Q: What are the two sequences?

A: The target is cyclic pyranopterin monophosphate synthase: MTDERGFSHLDSQGKARMVDVSDKDKTNREAVAAGFIGMQPDTMKLLVQGAPKGDVLAVARVAGIMAAKQTQQLIPLCHNVPLTSVSVDFSLDTFKNRVAIQATAKCTWNTGVEMEALTAVSVAALTIYDMCKAVDRGMVIGEIRLLKKTGGCSGSFDAETNI

The starting design is an 88-residue minibinder: GRESREELRRRFDRLRSEIYELIFELASILVNFTPESRPEFDRLMDEAERLIEELKAVAEAMGDDTAMARYDITLHLAELLLKEGRRQ

A model of the two together, with the target as the first chain:
């Protein structure tokens, strides 16, 4: 038996399956995800003061956007969702030596887009790692999480209110 | 006369910013690509390609490896988006 307290992709016999959404209404869906990539102070200084900052963030932005579109190819039980928009934004925290990453995904569809937003953040972080790894192999990607989702029958989630 | 190094740097940075705005818009179009997207995608891609050629000329005039590397990154992103647009 599968119920709302159980694992959503398992039937009563514990076998994996995609969730059936054929009866759900298409609604406007939005998800916001966040994460960071932390680095050594010297690496952050080079990123902030050096010429390549804009290039690193631009490449990571494109990579995150494109990864969101390809999420069902990476996460096997996710539905193919016709995204209507994806954004990826960055904030440099020179005090904590981290790049904060936030992604917002939107669609009008019968399933949500939280996995697309999470994938965008993840791939953006990996892209920053890849471009900076020659000077810092110890960078840490962390706290990849859902901040907010809206739309659909199950209602909203907002991590900052935790309600 | 001849552009100073400061003028070349400022021009390089402006061109790069304009090109990245086009690249982000092209990526956004690719997220939800329809047949009606094709003329706009092609127009923006043509504009990006023209600005990238200008960026190349400015990078060559600046004469430093960092400027050329940044140009190469910009070109590579545009080429990836063009390839993806052709798959649509």
């Amino acid at each position: 038996m599968t119920d709302e307290r159980g694992f959503s992709h398992l039937d009563s016999q514990g076998k994996a399956r995609m969730v059936d959404v054929s009866d759900k209404d298409k609604t406007n869906r939005e998800a916001v995800a966040a994460g960071f990539i932390g680095m050594q102070p010297d690496t952050m200084k080079l990123l902030v003061q050096g010429a390549p900052k804009g290039d690193v963030l631009a490449v990571a932005r494109v990579a995150g956007i494109m990864a969101a579109k390809q999420t069902q190819q990476l996460i096997p039980l996710c539905h193919n969702v016709p995204l209507t928009s994806v954004s990826v934004d960055f904030s440099l925290d020179t005090f904590k030596n981290r790049v904060a990453i936030q992604a917002t995904a939107k669609c009008t569809w019968n399933t949500g887009v939280e996995m697309e937003a999470l994938t965008a953040v993840s791939v953006a972080a990996l892209t920053i790692y890849d471009m900076c790894k020659a000077v810092d192999r110890g960078m840490v990607i962390g706290e990849i999480r859902l901040l907010k989702k809206t739309g659909g029958c199950s209602g909203s989630f907002d991590a900052e209110t935790n309600i | 006369g001849r552009e100073s190094r400061e003028e070349l740097r400022r021009r390089f940075d402006r061109l790069r910013s304009e090109i990245y705005e086009l690249i982000f818009e092209l990526a956004s179009i690719l997220v939800n690509f329809t047949p009606e997207s094709r003329p706009e995608f092609d127009r923006l891609m043509d504009e990006a390609e023209r600005l990238i050629e200008e960026l190349k000329a400015v990078a060559e005039a600046m004469g430093d490896d960092t400027a050329m590397a940044r140009y190469d990154i910009t070109l590579h992103l545009a080429e990836l988006l063009l390839k993806e647009g052709r798959r649509q």

Q: Where do they meet?

A: Mostly along a helical stretch of the target, where A58, V59, V62, I65 and M66 form a nonpolar surface between acidic D55 and basic K69. The target's L83 and strand residues T84 to V86 extend the site. The binder faces it with helices 1 and 3. All structures here are models, so every effect on binding is a prediction.

Q: The first round is R16Q/R70D. The binder's R16 and R70 form salt bridges with the target's D55, and R70 also packs there and hydrogen-bonds to the backbone of A51. What happens?

A: The pair is predicted to be deleterious. The binder adopts a different pose, with D70 pairing with the target's K69 and Q16 grazing it. Replacing the positive charge around D55 with an acid probably disfavors the original placement.

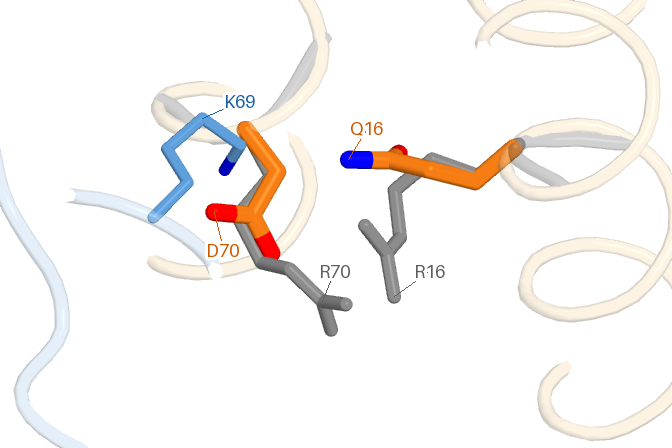
R16Q/R70D near the target's K69, with the old binder laid onto the new pose; old side chains are gray, new ones orange and target residues blue. The close-ups each come from a single predicted structure, whose polar contacts are dashed; the discussion ignores those that don't recur across predictions.

Q: What about V31Q? The binder's V31, on helix 1, rests against the target's L83, S85 and V86, with a backbone hydrogen bond to K69.

A: It is expected to reduce affinity greatly, and no reliable pose emerges. A longer, polar side chain probably suits this small, partly nonpolar niche poorly.

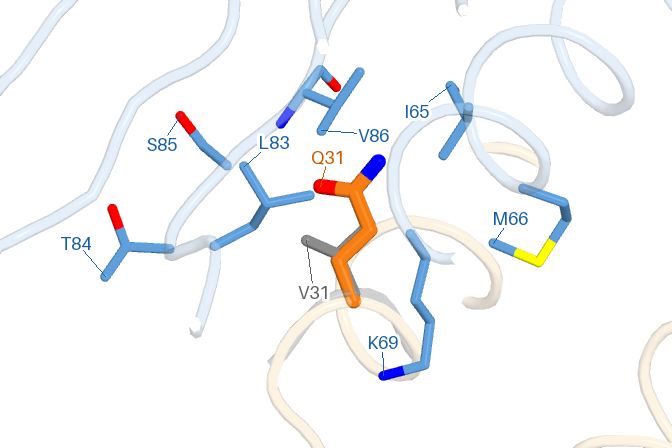
V31Q laid onto the earlier pose, near the target's K69, L83, S85 and V86.

Q: In L30P/I73R, the binder's L30 lies on the target's M66 and bonds to K69 through its backbone, while I73 on helix 3 leans on D55. How does that fare?

A: Far worse than the template, with the binder's placement uncertain. Proline may distort helix 1, and arginine may crowd the space beside D55, but their effects cannot be separated.

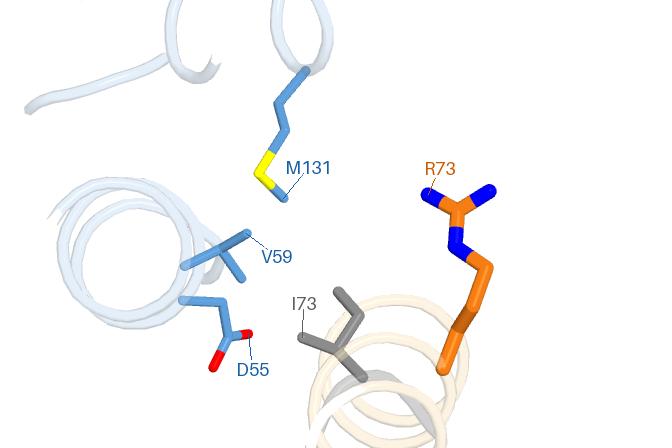
I73R laid onto the earlier pose, near the target's D55, V59 and M131.

Q: V31I/R70K alters the binder's valine against the target's L83 to V86 and its arginine at A51 and D55. What is the result?

A: A large predicted loss, without a dependable pose. Both mutations are conservative, yet isoleucine may overfill the niche, and lysine cannot copy arginine's hydrogen-bonding geometry. Either could matter.

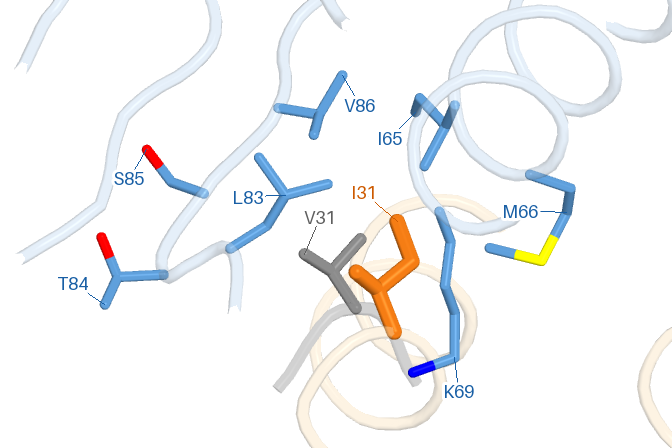
V31I laid onto the earlier pose, near the target's K69, L83, S85 and V86.

Q: And R70N/L81I? Both sit on helix 3, R70 bridging to the target's D55 and L81 just brushing V62.

A: This ranks worse. N70 only grazes the target's P52 and D55, I81 makes glancing contact with V62 and M66, and the binder's A27 loses its packing on I65. Apparently nothing makes up for the contacts surrendered.

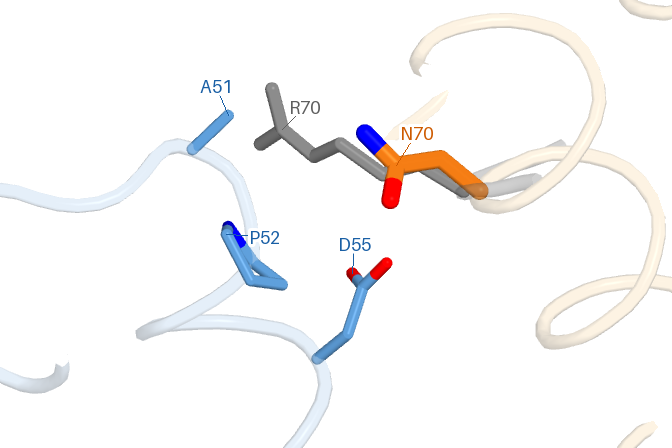
R70N beside the target's A51, P52 and D55.

Q: I23V/R70K changes that same arginine along with I23, a helix 1 residue in faint contact with the target's V62. Where does it land?

A: It is predicted to be strongly deleterious, and the complex cannot be modeled with confidence. Lysine at 70 has now appeared in two such variants, which makes it suspect, although shortening I23 could also loosen the binder's own packing.

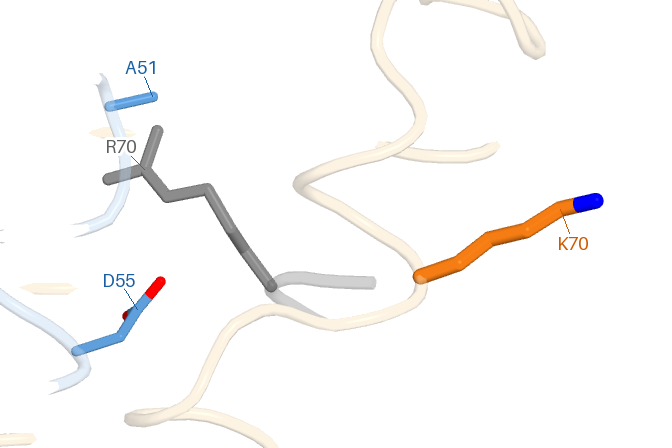
R70K laid onto the earlier pose, near the target's A51 and D55.

Q: Q88E changes the binder's final residue, which sits in a loop and barely reaches the target's K69. What does it do?

A: It is expected to enhance affinity and becomes the template. E88 forms a salt bridge with K69. Glutamate is about the size of glutamine, so the added negative charge is the likely cause.

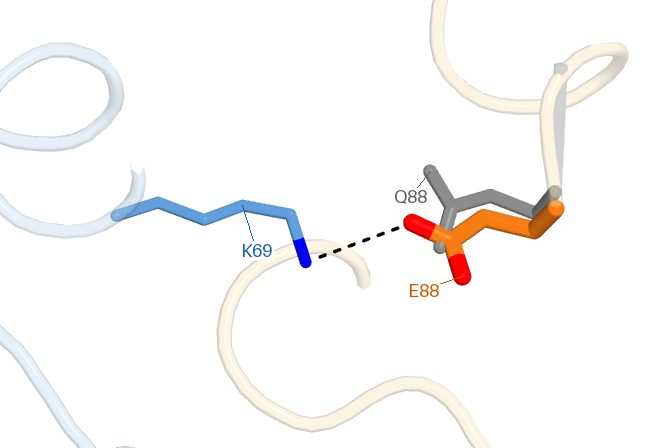
Q88E beside the target's K69.

Q: Next is N32Y/L77F. The binder's N32, in the loop after helix 1, contacts the target's T84, and L77 on helix 3 covers V59 and V62. What follows?

A: The variant ranks far worse, and its pose is doubtful. Both positions gain an aromatic ring, and either may be too bulky for a spot that already fits closely.

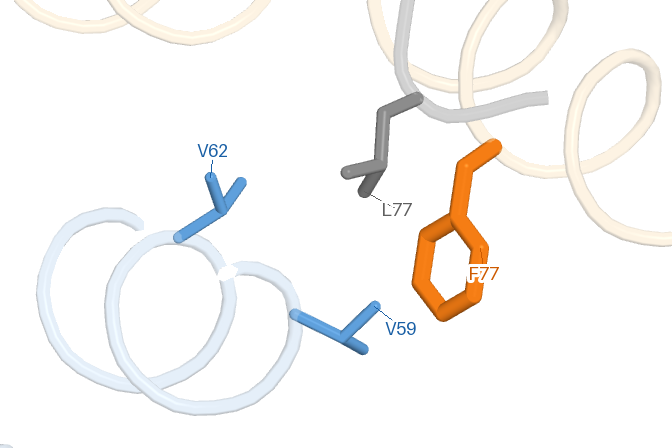
L77F near the target's V59 and V62.

Q: How about L30F/N32I, changing the binder's contacts with the target's M66, K69 and T84?

A: The predicted loss is large. F30 packs on M66 and K69 and keeps the backbone bond, and I32 still meets T84. However, the binder's V31 loses its packing on S85, and R70 its packing on D55. A small shift of the binder is plausible, but the contacts hardly explain so large a drop.

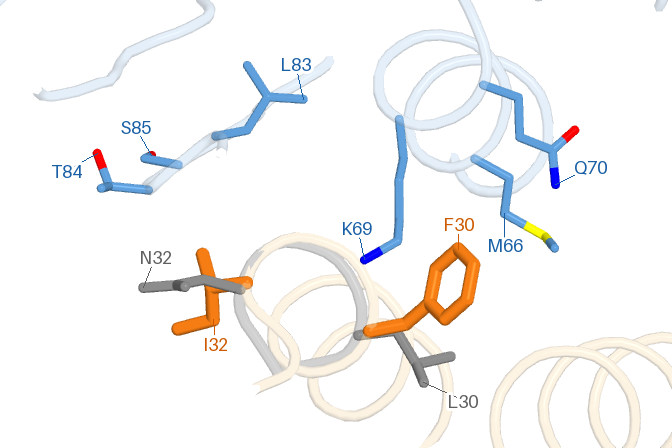
L30F/N32I near the target's M66, K69 and T84.

Q: R16Y/I73E replaces the binder's arginine that pairs with the target's D55 and the isoleucine that leans on it. What is the outlook?

A: Affinity is expected to fall sharply, and no convincing pose is found. Removing a positive charge while adding a negative one probably makes the neighborhood hostile to D55.

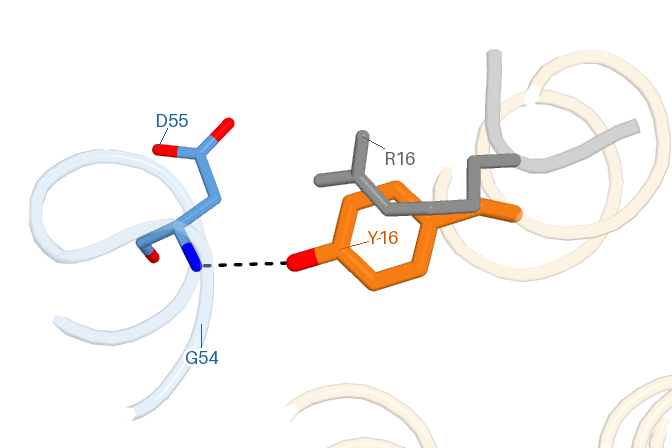
R16Y near the target's G54 and D55.

Q: In R70I/L80Y, the binder's R70 engages the target's A51 and D55, while L80, further along helix 3, has no steady target contact. How does it rank?

A: Better, so both mutations join the template. Y80 reaches the target's V62 and M66, I70 packs on D55, and the binder's R16 now bonds to the A51 backbone while keeping its salt bridge. The ring's coverage of nonpolar surface may drive the gain, though neither mutation is tested alone. In this setting, R70 is dispensable.

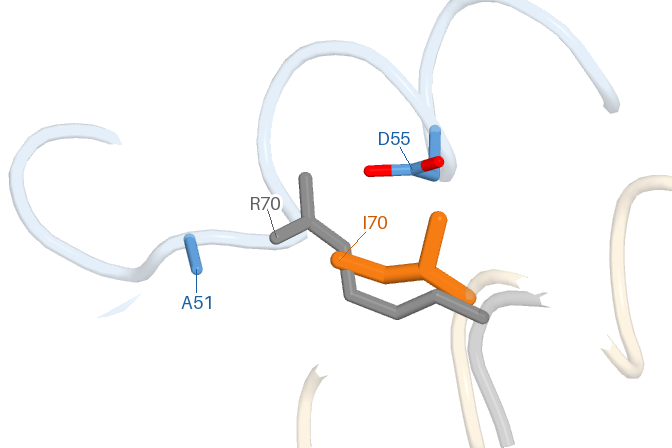
R70I beside the target's A51 and D55.

Q: R16M/A27R changes that R16 and the binder's A27, which now lightly touches the target's I65 and M66. What comes of it?

A: It is predicted to be highly deleterious, leaving the pose unresolved. Methionine offers D55 no charge, and arginine at 27 puts a long, charged chain against nonpolar surface. Both are plausible causes.

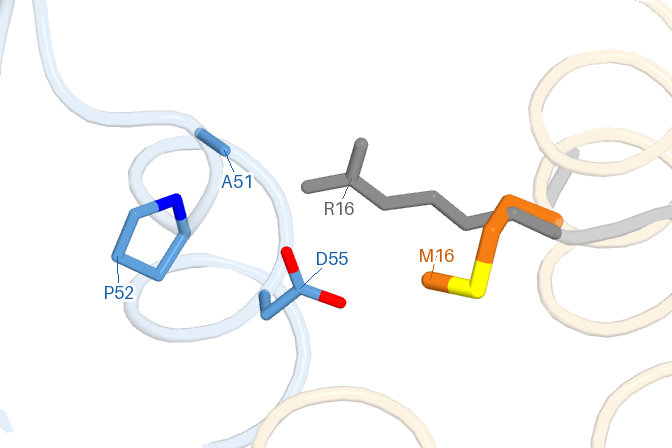
R16M laid onto the earlier pose, near the target's A51, P52 and D55.

Q: What of N32R/L81E? The binder's N32 sits on the target's T84, and L81 skims V62.

A: This ranks far below the template, with no trustworthy placement. Glutamate may be costly beside nonpolar V62, and arginine may fit poorly at the strand.

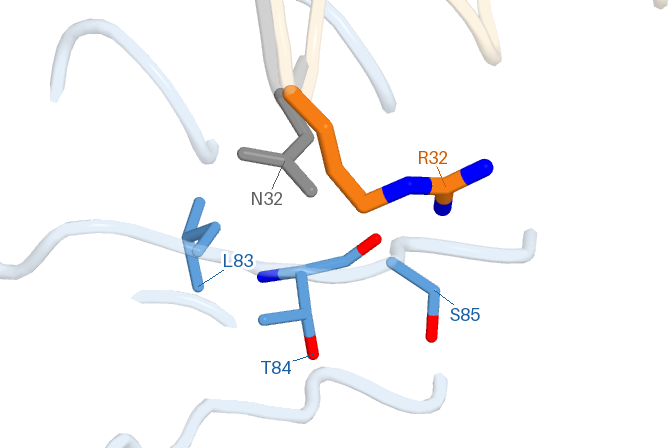
N32R laid onto the earlier pose, near the target's L83, T84 and S85.

Q: Then L44I/I70S. The binder's L44, on helix 2, has no lasting target contact, and I70 rests on the target's D55. What is the effect?

A: A predicted gain, and the template takes both mutations. S70 hydrogen-bonds to D55, the binder's L81 now packs on M66, and I44 stays out of the interface. A hydroxyl plausibly suits a carboxylate better than a hydrocarbon does, although I44 could help by adjusting the helical bundle.

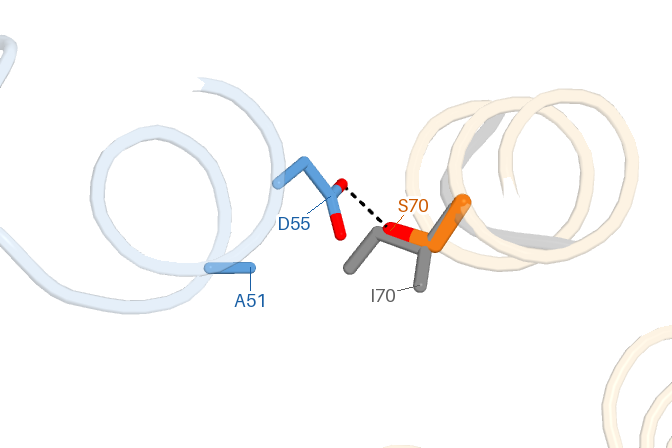
I70S beside the target's A51 and D55.

Q: L77R/E88W changes the binder's leucine on the target's V59 and V62 and its glutamate paired with K69. How does that go?

A: It is expected to reduce affinity severely, and the pose is uncertain. The pair likely forces a charge onto the nonpolar patch while giving up the salt bridge.

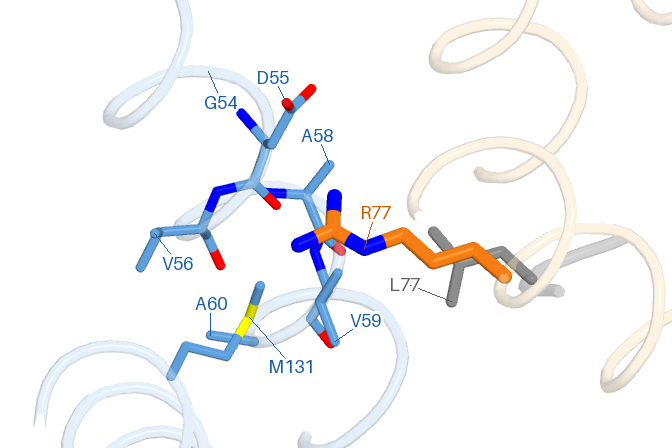
L77R laid onto the earlier pose, near the target's D55, A58 and V59.

Q: And E88I alone, at the binder's salt bridge to the target's K69?

A: That is predicted to be deleterious. I88 scarcely contacts K69. With glutamate outranking both glutamine and isoleucine in single changes, charge pairing is the best explanation.

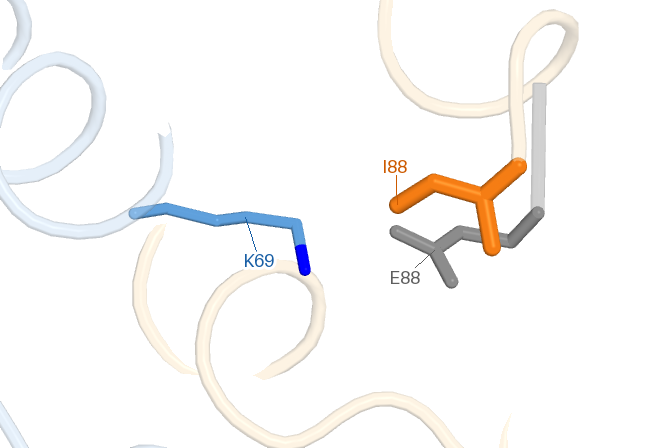
E88I beside the target's K69.

Q: In Y20W/L77R, the binder's Y20 on helix 1 hydrogen-bonds to the target's D55 and packs on D55 and A58, while L77 covers V59 and V62. What is predicted?

A: A large loss. W20 lies on A58 and V59 without the bond to D55, R77 keeps only V59, and the binder's Y80 comes off V62. Losing the hydroxyl and uncovering V62 may both contribute.

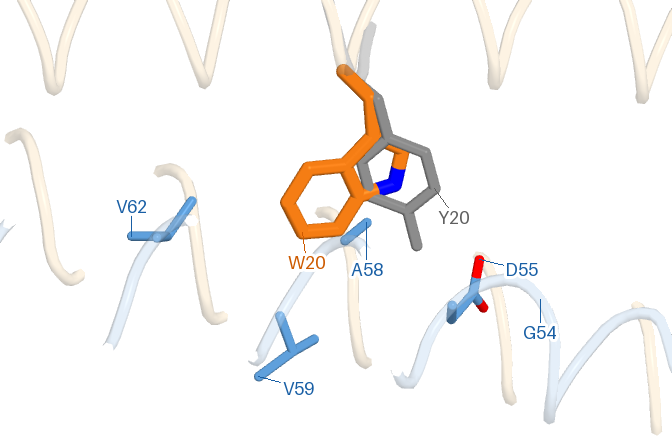
Y20W near the target's D55, A58, V59 and V62.

Q: Which design is best overall?

A: The one carrying L44I/R70S/L80Y/Q88E. It ranks far better than the start, and its interface is predicted with confidence.

Its sequence is: GRESREELRRRFDRLRSEIYELIFELASILVNFTPESRPEFDRIMDEAERLIEELKAVAEAMGDDTAMASYDITLHLAEYLLKEGRRE

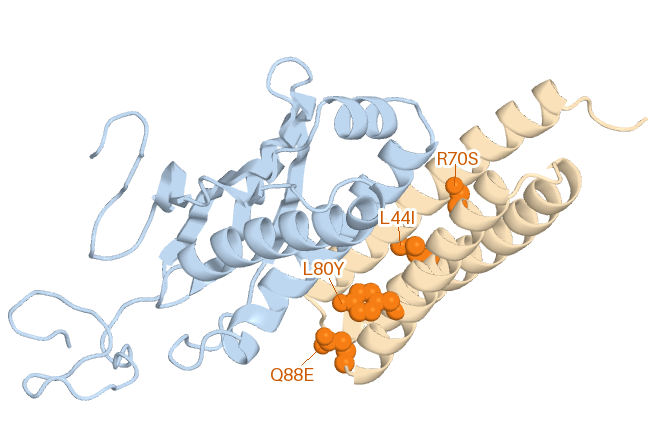
The final complex, with the target pale blue, the binder pale orange and side chains that differ from the start as orange spheres.

Q: What does this target want from a binder?

A: The predictions favor a nonpolar center with complementary polar groups at either end. The target's D55 is met by the binder's positive R16 and the hydroxyls of Y20 and S70, with I73 packed alongside. The target's K69 favors an acid at binder position 88 and also bonds to the backbone of L30.

Between them, the binder's F24, A27, L30, L77, Y80 and L81 cover the surface from the target's A58 to M66, with room for a ring at 80 and with E84 also lying against M66. At the strand, compact V31 and N32 are favored.

The predictions argue against acids near D55, charges pointing into the nonpolar patch, proline in helix 1, and larger residues at binder positions 30 to 32 or 77. Only the preferences at 31 and 88 rest on single mutations; the others are inferred from paired changes and modeled contacts.